An arginine on a helix of the archaeal prefoldin subunit alpha marks the site studied here, its positive charge lying next to a run of leucines. The binder is a 67-residue minibinder. Every structure and outcome below comes from a model's prediction, and none from an experiment.

Target sequence: MSAEEVRQLARLVEANHTRLQSMKSQVERLNSLLEEQSRAHGTLESVRNGDGGMTMVPLGSGVQIPVKVEPDLHPIIDIGSGVQIETDGERALEMLDQRNRELEALIQNLLLEIKQADEAIIDLEKQMMELNEKSKTTEELPAKSRSEPKTTQSKAQQRRRKRGTELTLDD

Starting binder: DDDDDDDDSAASSALWLFSQLMDDDDADAEDALNFYNLFSNSIGDDDDEVREILSSLFLSFLSSLSQ

This is the structural model for those sequences.
């Protein structure tokens, strides 16, 4: 009885650990995408707020090129499914703002789920410790000549309680 | 101006984000399912068109994995 309950709880702990690891990996992916989006938004905002003069466009690896940007620029934005649109700078910034807000909301939702999984693991581990202490106390007190769980050994759910110990001893 | 513009913007953002996350070389079926569920929970119940498009993208991605 007690041992089966502990095994059940241990399986739940393992399931929550697996879920927790998956969610943490997903947060890392969402944060990486948010970082990319924030840089795109900041660069577009900087270019748009310029006076039409020179703006440095980074190409990566420490390489930059100076570019003159027309005050009335029209960015081309990928909107998914391989579709690109040309729009004005104000509309483009609004679209990027919406994308950033959606990313932030998803990250917050995922962080809440991570917290819930963490709390579930703590609670399950406490239950396992309490069952172990209860089992230990019960074993010692009753003189155990009765139906304990002592029984221990006895439960309808355990269908093979015969001399399985012989099998175990076969090491 | 148009309330539909706001709905289209939110739908466009969610669909674009999902497609970006699925373009990752590390994306697999478990990731796709988890992100599909996250986006479905953030989309309002009133956005049936967005949900259909999201479901279509999700199933299309799974099909591409089984090749």
């Amino acid at each position: 009885m007690s041992a089966e309950e502990v095994r059940q709880l241990a399986r739940l702990v393992e399931a929550n650990h697996t879920r927790l690891q998956s969610m943490k990996s997903q947060v890392e992916r969402l944060n990486s995408l948010l970082e990319e989006q924030s840089r795109a938004h900041g660069t577009l905002e900087s270019v748009r707020n310029g006076d039409g003069g020179m703006t440095m466009v980074p190409l990566g690896s420490g390489v930059q090129i100076p570019v003159k940007v027309e005050p009335d620029l029209h960015p081309i934005i990928d909107i998914g499914s391989g579709v690109q649109i040309e729009t004005d700078g104000e509309r483009a910034l609004e679209m990027l703002d919406q994308r950033n807000r959606e990313l932030e909301a998803l990250i917050q939702n995922l962080l809440l789920e991570i917290k819930q999984a963490d709390e579930a693991i703590i609670d399950l581990e406490k239950q396992m410790m309490e069952l172990n202490e209860k089992s230990k106390t019960t074993e010692e007190l009753p003189a155990k000549s009765r139906s304990e769980p002592k029984t221990t050994q006895s439960k309808a759910q355990q269908r093979r309680r015969k001399r399985g110990t012989e099998l175990t001893l076969d090491d | 101006d148009d309330d539909d513009d706001d709905d289209d913007s939110a739908a466009s953002s969610a669909l674009w984000l999902f497609s970006q996350l699925m373009d990752d070389d590390d994306a697999d079926a478990e990731d796709a399912l988890n992100f599909y569920n996250l986006f479905s929970n953030s989309i309002g119940d009133d956005d049936d068109e967005v949900r259909e498009i999201l479901s279509s993208l999700f199933l299309s991605f799974l099909s591409s994995l089984s090749q």

At the start, binder Asp24 and Asp31 form salt bridges with that arginine, target Arg29, while the binder's first and second helices rest against the surrounding surface. Edits always refer to the binder. Each design is built on and compared with the reference, meaning the best design so far.

How does Trp16→Glu + Asn34→Arg change binding to the target? It erodes predicted binding, and both edits are dropped. Trp16 packs against target Gln37, Ile79 and Arg99 and hydrogen-bonds to the backbone of Asp78, while Asn34 hydrogen-bonds to target Ser22. The variant has no reliable pose. Losing the broad ring or the short polar side chain could be responsible.

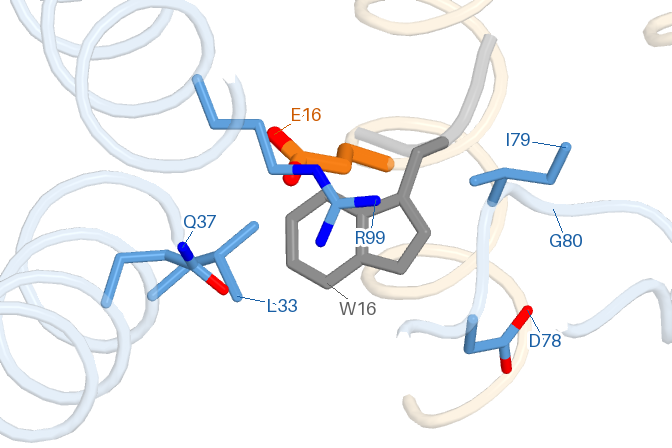
Trp16→Glu overlaid on the earlier pose near target Gln37, Ile79 and Arg99, with the old side chain gray, the new one orange and target residues blue. Throughout, dashed lines are the polar contacts of just the one model drawn; only those that persist from model to model count as bonds in the text.

How does Gln20→Ser + Asp24→Pro bind compared with the reference? It is predicted to bind about as well, so the reference stays. Serine shortens a side chain lying against target Leu33, and proline removes the charge paired with target Arg29. These contacts may be dispensable, but the model cannot place the variant with confidence, so that reading is tentative.

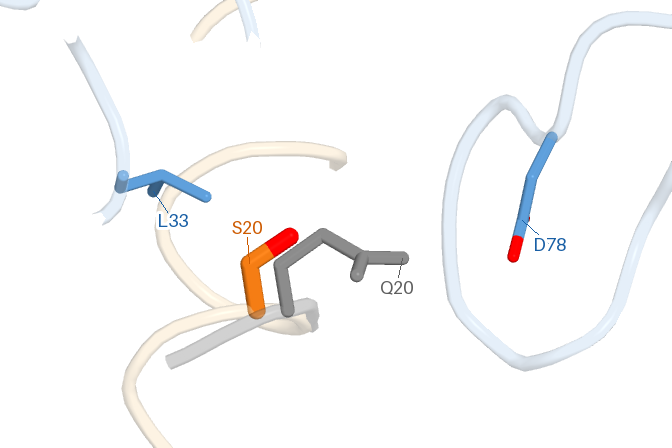
Gln20→Ser beside target Leu33 and Asp78.

Is it true that Ala10→Arg leaves binding unaffected? Yes, essentially so in the prediction, and the edit is not kept. Alanine only grazes target Gln98, whereas arginine reaches target Glu102 and forms a salt bridge. The charges match, but an exposed ion pair may earn little more than it costs in displaced water.

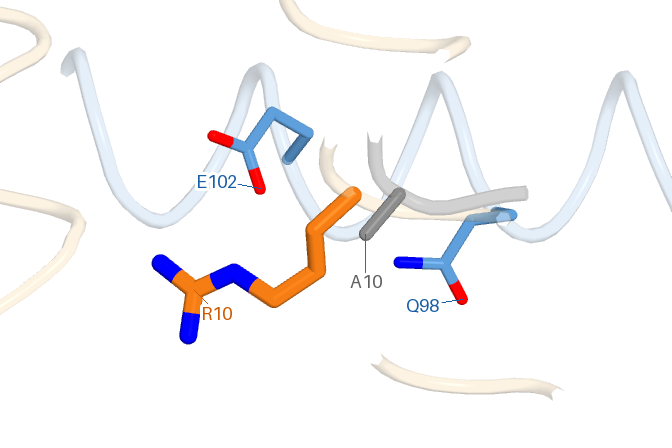
Ala10→Arg beside target Gln98 and Glu102.

Should I prioritize Ser12→Asp + Leu21→Pro + Asp31→Thr? No, predicted binding falls. Ser12 is only marginally in contact, but Leu21 packs against target Leu30 and Leu33 and hydrogen-bonds through its backbone to Arg29, which also pairs with binder Asp31. No dependable pose emerges. Proline may distort the first helix and threonine cannot form the salt bridge, though neither effect is isolated.

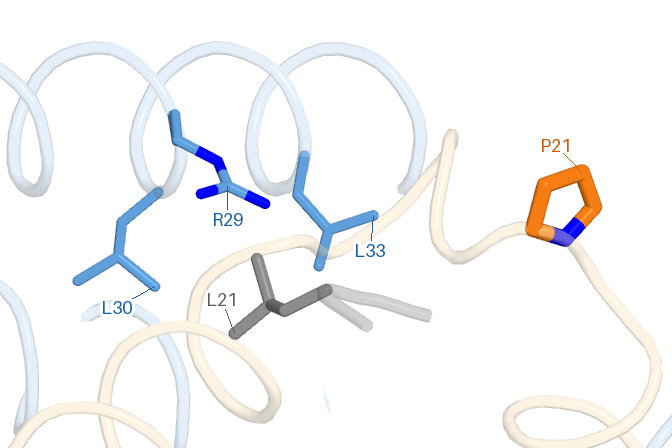
Leu21→Pro overlaid on the earlier pose near target Arg29, Leu30 and Leu33.

What does Ser12→Phe + Phe35→Asp do to binding? It weakens predicted binding, and the starting design remains the reference. Ser12 brushes target Ile79 and Met95, while Phe35 rests on target Gln26, Arg29 and Leu30. The new pose is uncertain. Aspartate would be a poor partner for the leucine, and a ring at position 12 evidently does not make up for any loss.

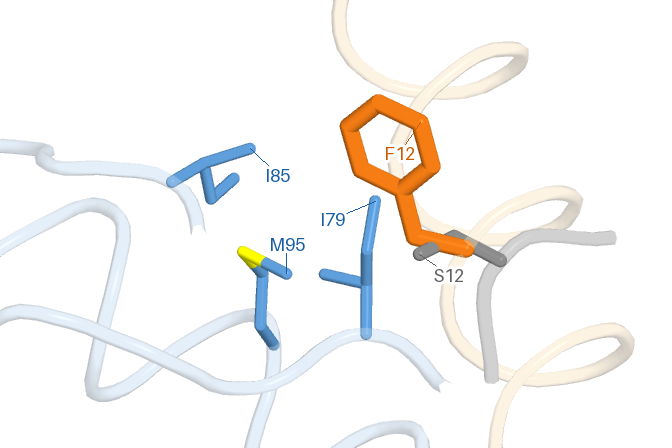
Ser12→Phe beside target Ile79, Ile85 and Met95.

How does Leu17→Lys compare with the reference? It is predicted to bind more tightly and becomes the new reference. Leucine packs against target Glu102 and Leu103. Lysine forms a salt bridge with Glu102 while its carbon chain lies along Leu103 and Leu106, so it appears to suit both the charged and the oily parts of this surface. Nearby, binder Ser13 trades its packing for a hydrogen bond to target Glu102, and Trp16 gains target Leu33 but loses its bond to the Asp78 backbone.

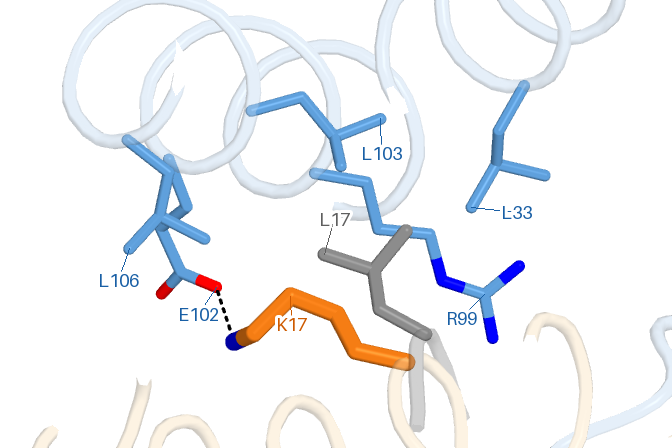
Leu17→Lys beside target Glu102, Leu103 and Leu106.

Would Phe39→Leu + Ser42→Ala + Arg51→Met leave binding as it is? No, predicted binding drops sharply, and the edits are discarded. Only Phe39 has a steady target contact, with Leu106, and the variant cannot be placed reliably. A smaller side chain may cover that leucine less well, although the other edits could instead disturb the binder's own fold.

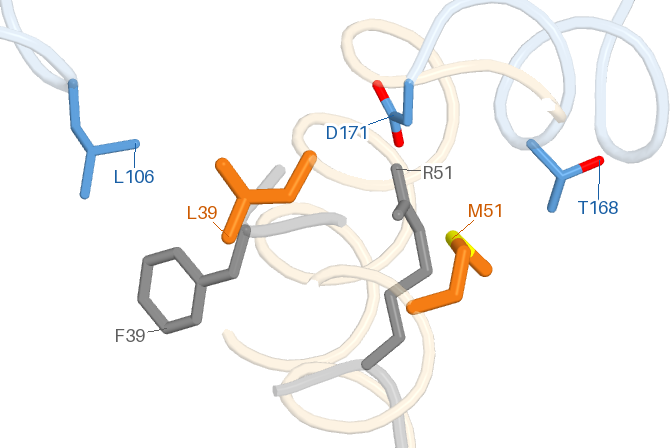
Phe39→Leu and Arg51→Met overlaid on the earlier pose, with target Leu106, Thr168 and Asp171.

Is Trp16→Tyr worth prioritizing on this reference? No, predicted binding falls steeply. Tryptophan here spans target Leu33, Gln37, Ile79 and Arg99, and the tyrosine variant has no trustworthy pose. Tyrosine is still aromatic, but its smaller ring may give too little surface to hold this particular design in place.

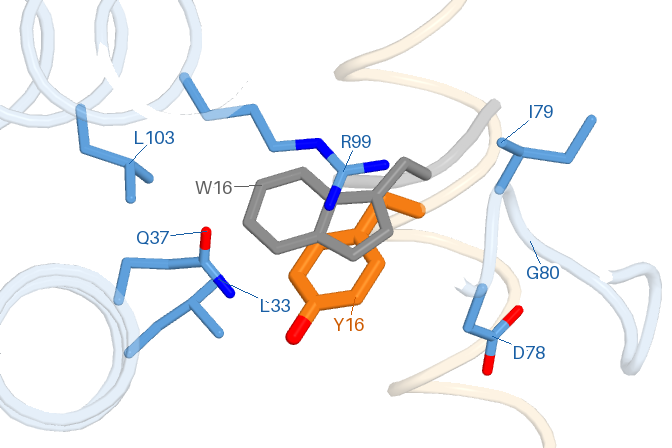
Trp16→Tyr overlaid on the earlier pose near target Leu33, Gln37, Ile79 and Arg99.

How does Ala14→Leu + Lys17→Asn change binding? It boosts predicted binding greatly, and both edits are carried forward. Asparagine gives up the salt bridge to target Glu102 but hydrogen-bonds to Gln37 and the backbone of Arg99, while still touching Leu103. Binder Trp16 now hydrogen-bonds to target Gln37 too, and Ser13 returns to packing on target Gln98 and Arg99. This polar network is a plausible source of the gain. Position 14 has no steady contact before or after, but an indirect contribution cannot be excluded.

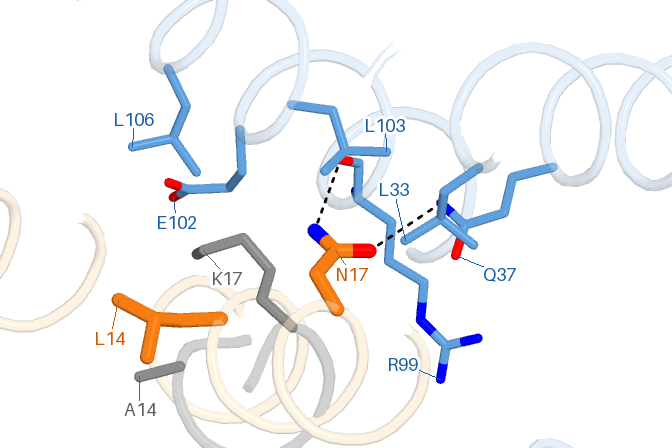
Lys17→Asn and Ala14→Leu beside target Gln37, Arg99, Glu102 and Leu103.

How does Trp16→Tyr bind relative to this new reference? It is predicted to bind far more weakly, so tryptophan stays. The indole hydrogen-bonds to target Gln37 and lies against Asp78, Ile79, Gly80 and Arg99. With tyrosine the pose is again unresolved, perhaps because its ring and hydroxyl cannot reproduce that combination.

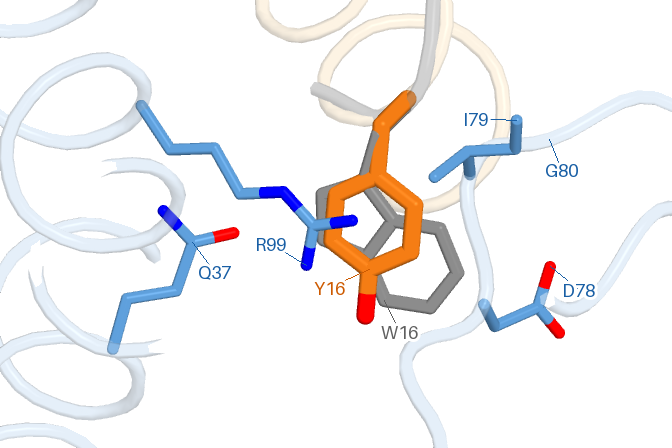
Trp16→Tyr overlaid on the earlier pose near target Gln37, Asp78, Ile79, Gly80 and Arg99.

Is binding indifferent to Leu21→Thr + Leu38→Phe? No, a large drop is predicted, and neither edit is kept. Leu21 sits against target Arg29, Leu30 and Leu33, and Leu38 against target Leu106 and Leu110. The model finds no convincing pose. Threonine may be too short and polar for its patch, or phenylalanine too bulky for the other.

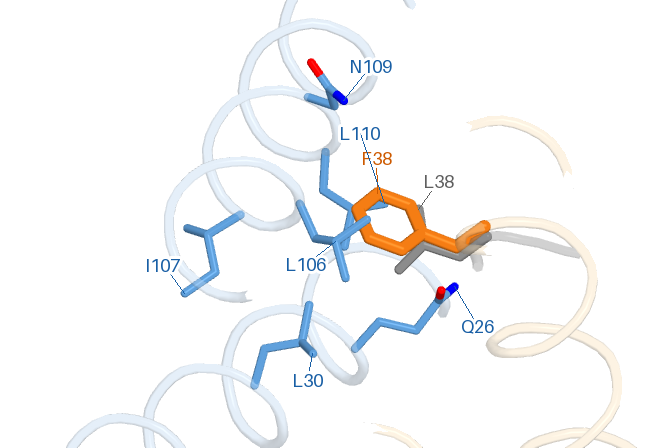
Leu38→Phe overlaid on the earlier pose near target Leu30, Leu106 and Leu110.

Should Ala10→Thr + Phe39→His go on my list to make? No, predicted binding falls a long way, with no settled pose. Ala10 only skims target Gln98 and Glu102, whereas Phe39 packs against target Leu106. A polar ring on that leucine is the likelier problem, though threonine could also destabilize the first helix.

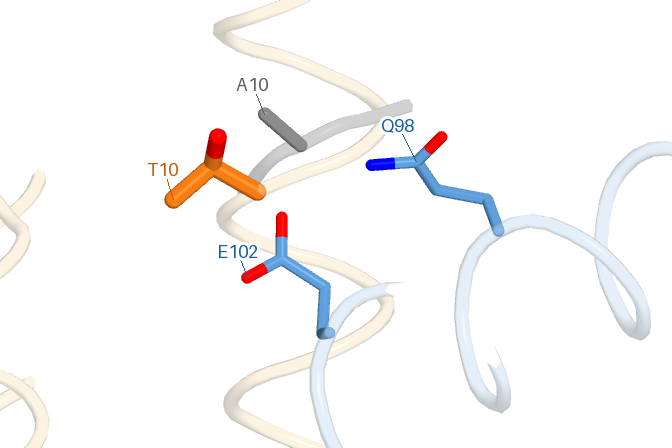
Ala10→Thr overlaid on the earlier pose near target Gln98 and Glu102.

What does Ala10→Arg + Trp16→Tyr + Ser42→Arg do to binding? It raises predicted binding, and this design becomes the reference. Arg10 and Arg42 replace small residues that hardly reach the target, and each forms a salt bridge with target Glu102, with Arg42 also lying on Leu106. Tyr16 keeps the packing on target Asp78, Ile79 and Arg99 but lacks the bond to Gln37. Binder Ser13 gains a hydrogen bond to the target's Arg99 backbone, while Leu14 now touches target Glu102 and Asn17 target Leu33.

Tyrosine alone is very costly, and Arg10 alone makes no difference to the starting design. The arginines may together anchor both helices well enough to accommodate the smaller ring, but no single edit can be credited.

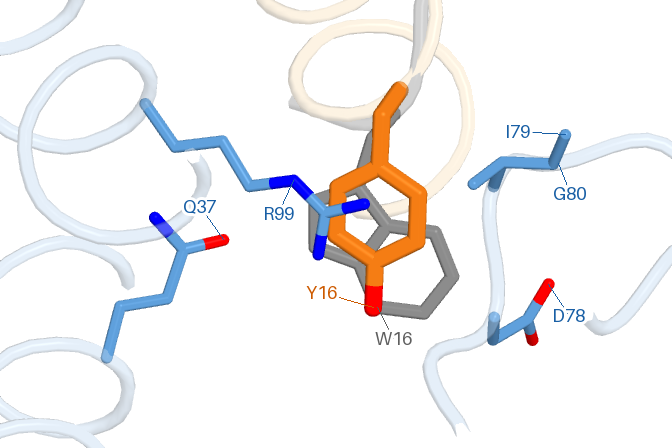
Trp16→Tyr beside target Gln37, Asp78, Ile79 and Arg99.

How does Asn41→Arg compare with the reference? Its predicted binding is much the same, and the edit is left out. Asparagine has no steady target contact, while arginine forms a salt bridge with target Glu113. That pair lies at the edge of the site, where water probably weakens the attraction.

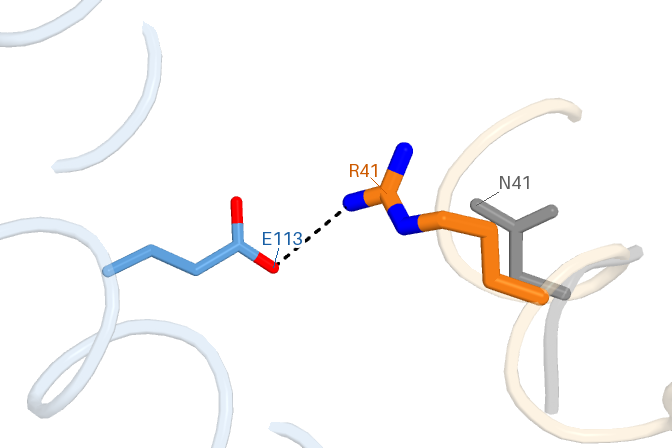
Asn41→Arg beside target Glu113.

Is it true that Leu21→Gln makes no difference? No, predicted binding drops heavily, and leucine stays. Leu21 packs against target Arg29, Leu30 and Leu33, and the glutamine variant has no reliable pose. Glutamine could in principle keep the backbone hydrogen bond to Arg29, so the loss points to a need for a nonpolar side chain, consistent with the proline and threonine designs.

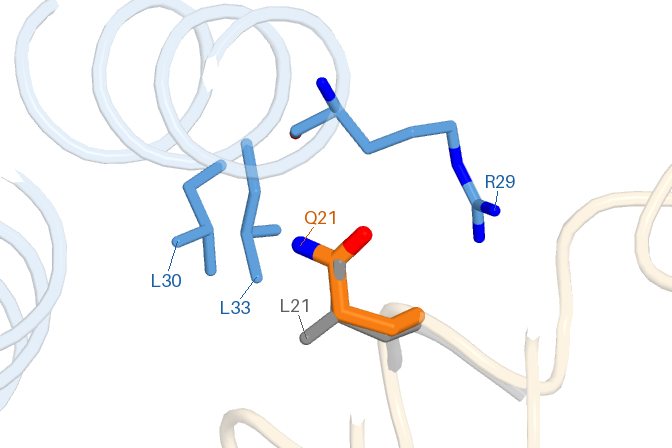
Leu21→Gln overlaid on the earlier pose near target Arg29, Leu30 and Leu33.

Should I give priority to Arg10→Asp + Leu14→Phe? No, predicted binding is far lower. Both original residues rest on target Glu102, and Arg10 also pairs with its charge. The variant's placement is uncertain, but aspartate would be expected to repel the glutamate, and phenylalanine might crowd it.

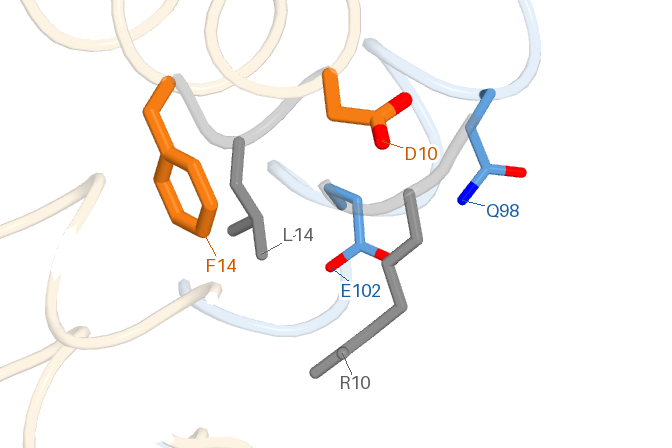
Arg10→Asp and Leu14→Phe overlaid on the earlier pose near target Gln98 and Glu102.

How does Asn34→Gly change binding? It severely erodes predicted binding and is not kept. Asparagine hydrogen-bonds to target Ser22 and packs against Gln26. With glycine the pose shifts, position 34 merely grazes target Ile79, and binder Asp31 loses its salt bridge to target Arg29. Asparagine probably helps to position the second helix, which glycine may also loosen.

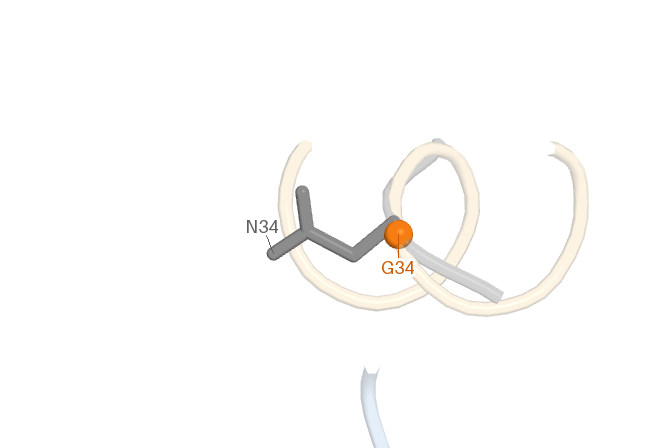
Asn34→Gly, with the old binder laid onto the new pose and no target residue close enough to draw.

The best design overall differs from the start by Ala10→Arg + Ala14→Leu + Trp16→Tyr + Leu17→Asn + Ser42→Arg. It is predicted to bind far better than the starting binder, and its interface is modelled with confidence.

Final binder: DDDDDDDDSRASSLLYNFSQLMDDDDADAEDALNFYNLFSNRIGDDDDEVREILSSLFLSFLSSLSQ

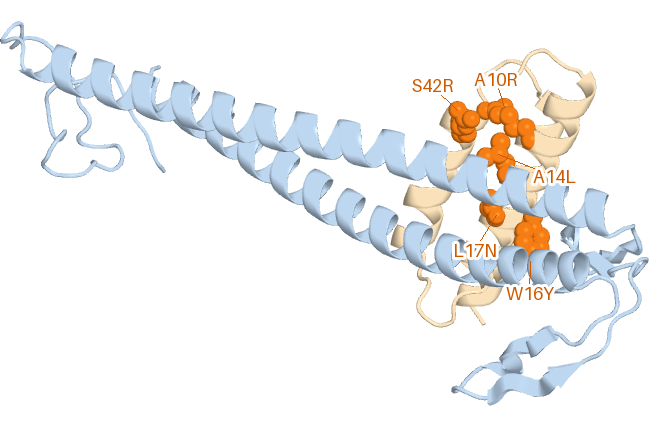
The final complex, with the target pale blue, the binder pale orange and side chains that differ from the start as orange spheres.

For this target, the predictions favor a nonpolar center with well-placed polar groups around it. Binder Leu21 and Phe35 cover target Leu30, and Leu38 and Phe39 cover target Leu106, although only Leu21 is tested alone. Binder position 16 suits an aromatic ring against target Ile79 and Arg99: tryptophan, or tyrosine when Arg10 and Arg42 accompany it. Around the center, the favored design has asparagine at 17 for target Gln37 and the Arg99 backbone, alongside leucine at 14. It also has asparagine at 34 for target Ser22, arginines at 10 and 42 for target Glu102, and aspartates facing target Arg29.

The predictions disfavor polar replacements on the leucine patches, glycine at 34 and, less certainly, negative charge beside target Glu102. They give little reason to add a lone salt bridge at the rim.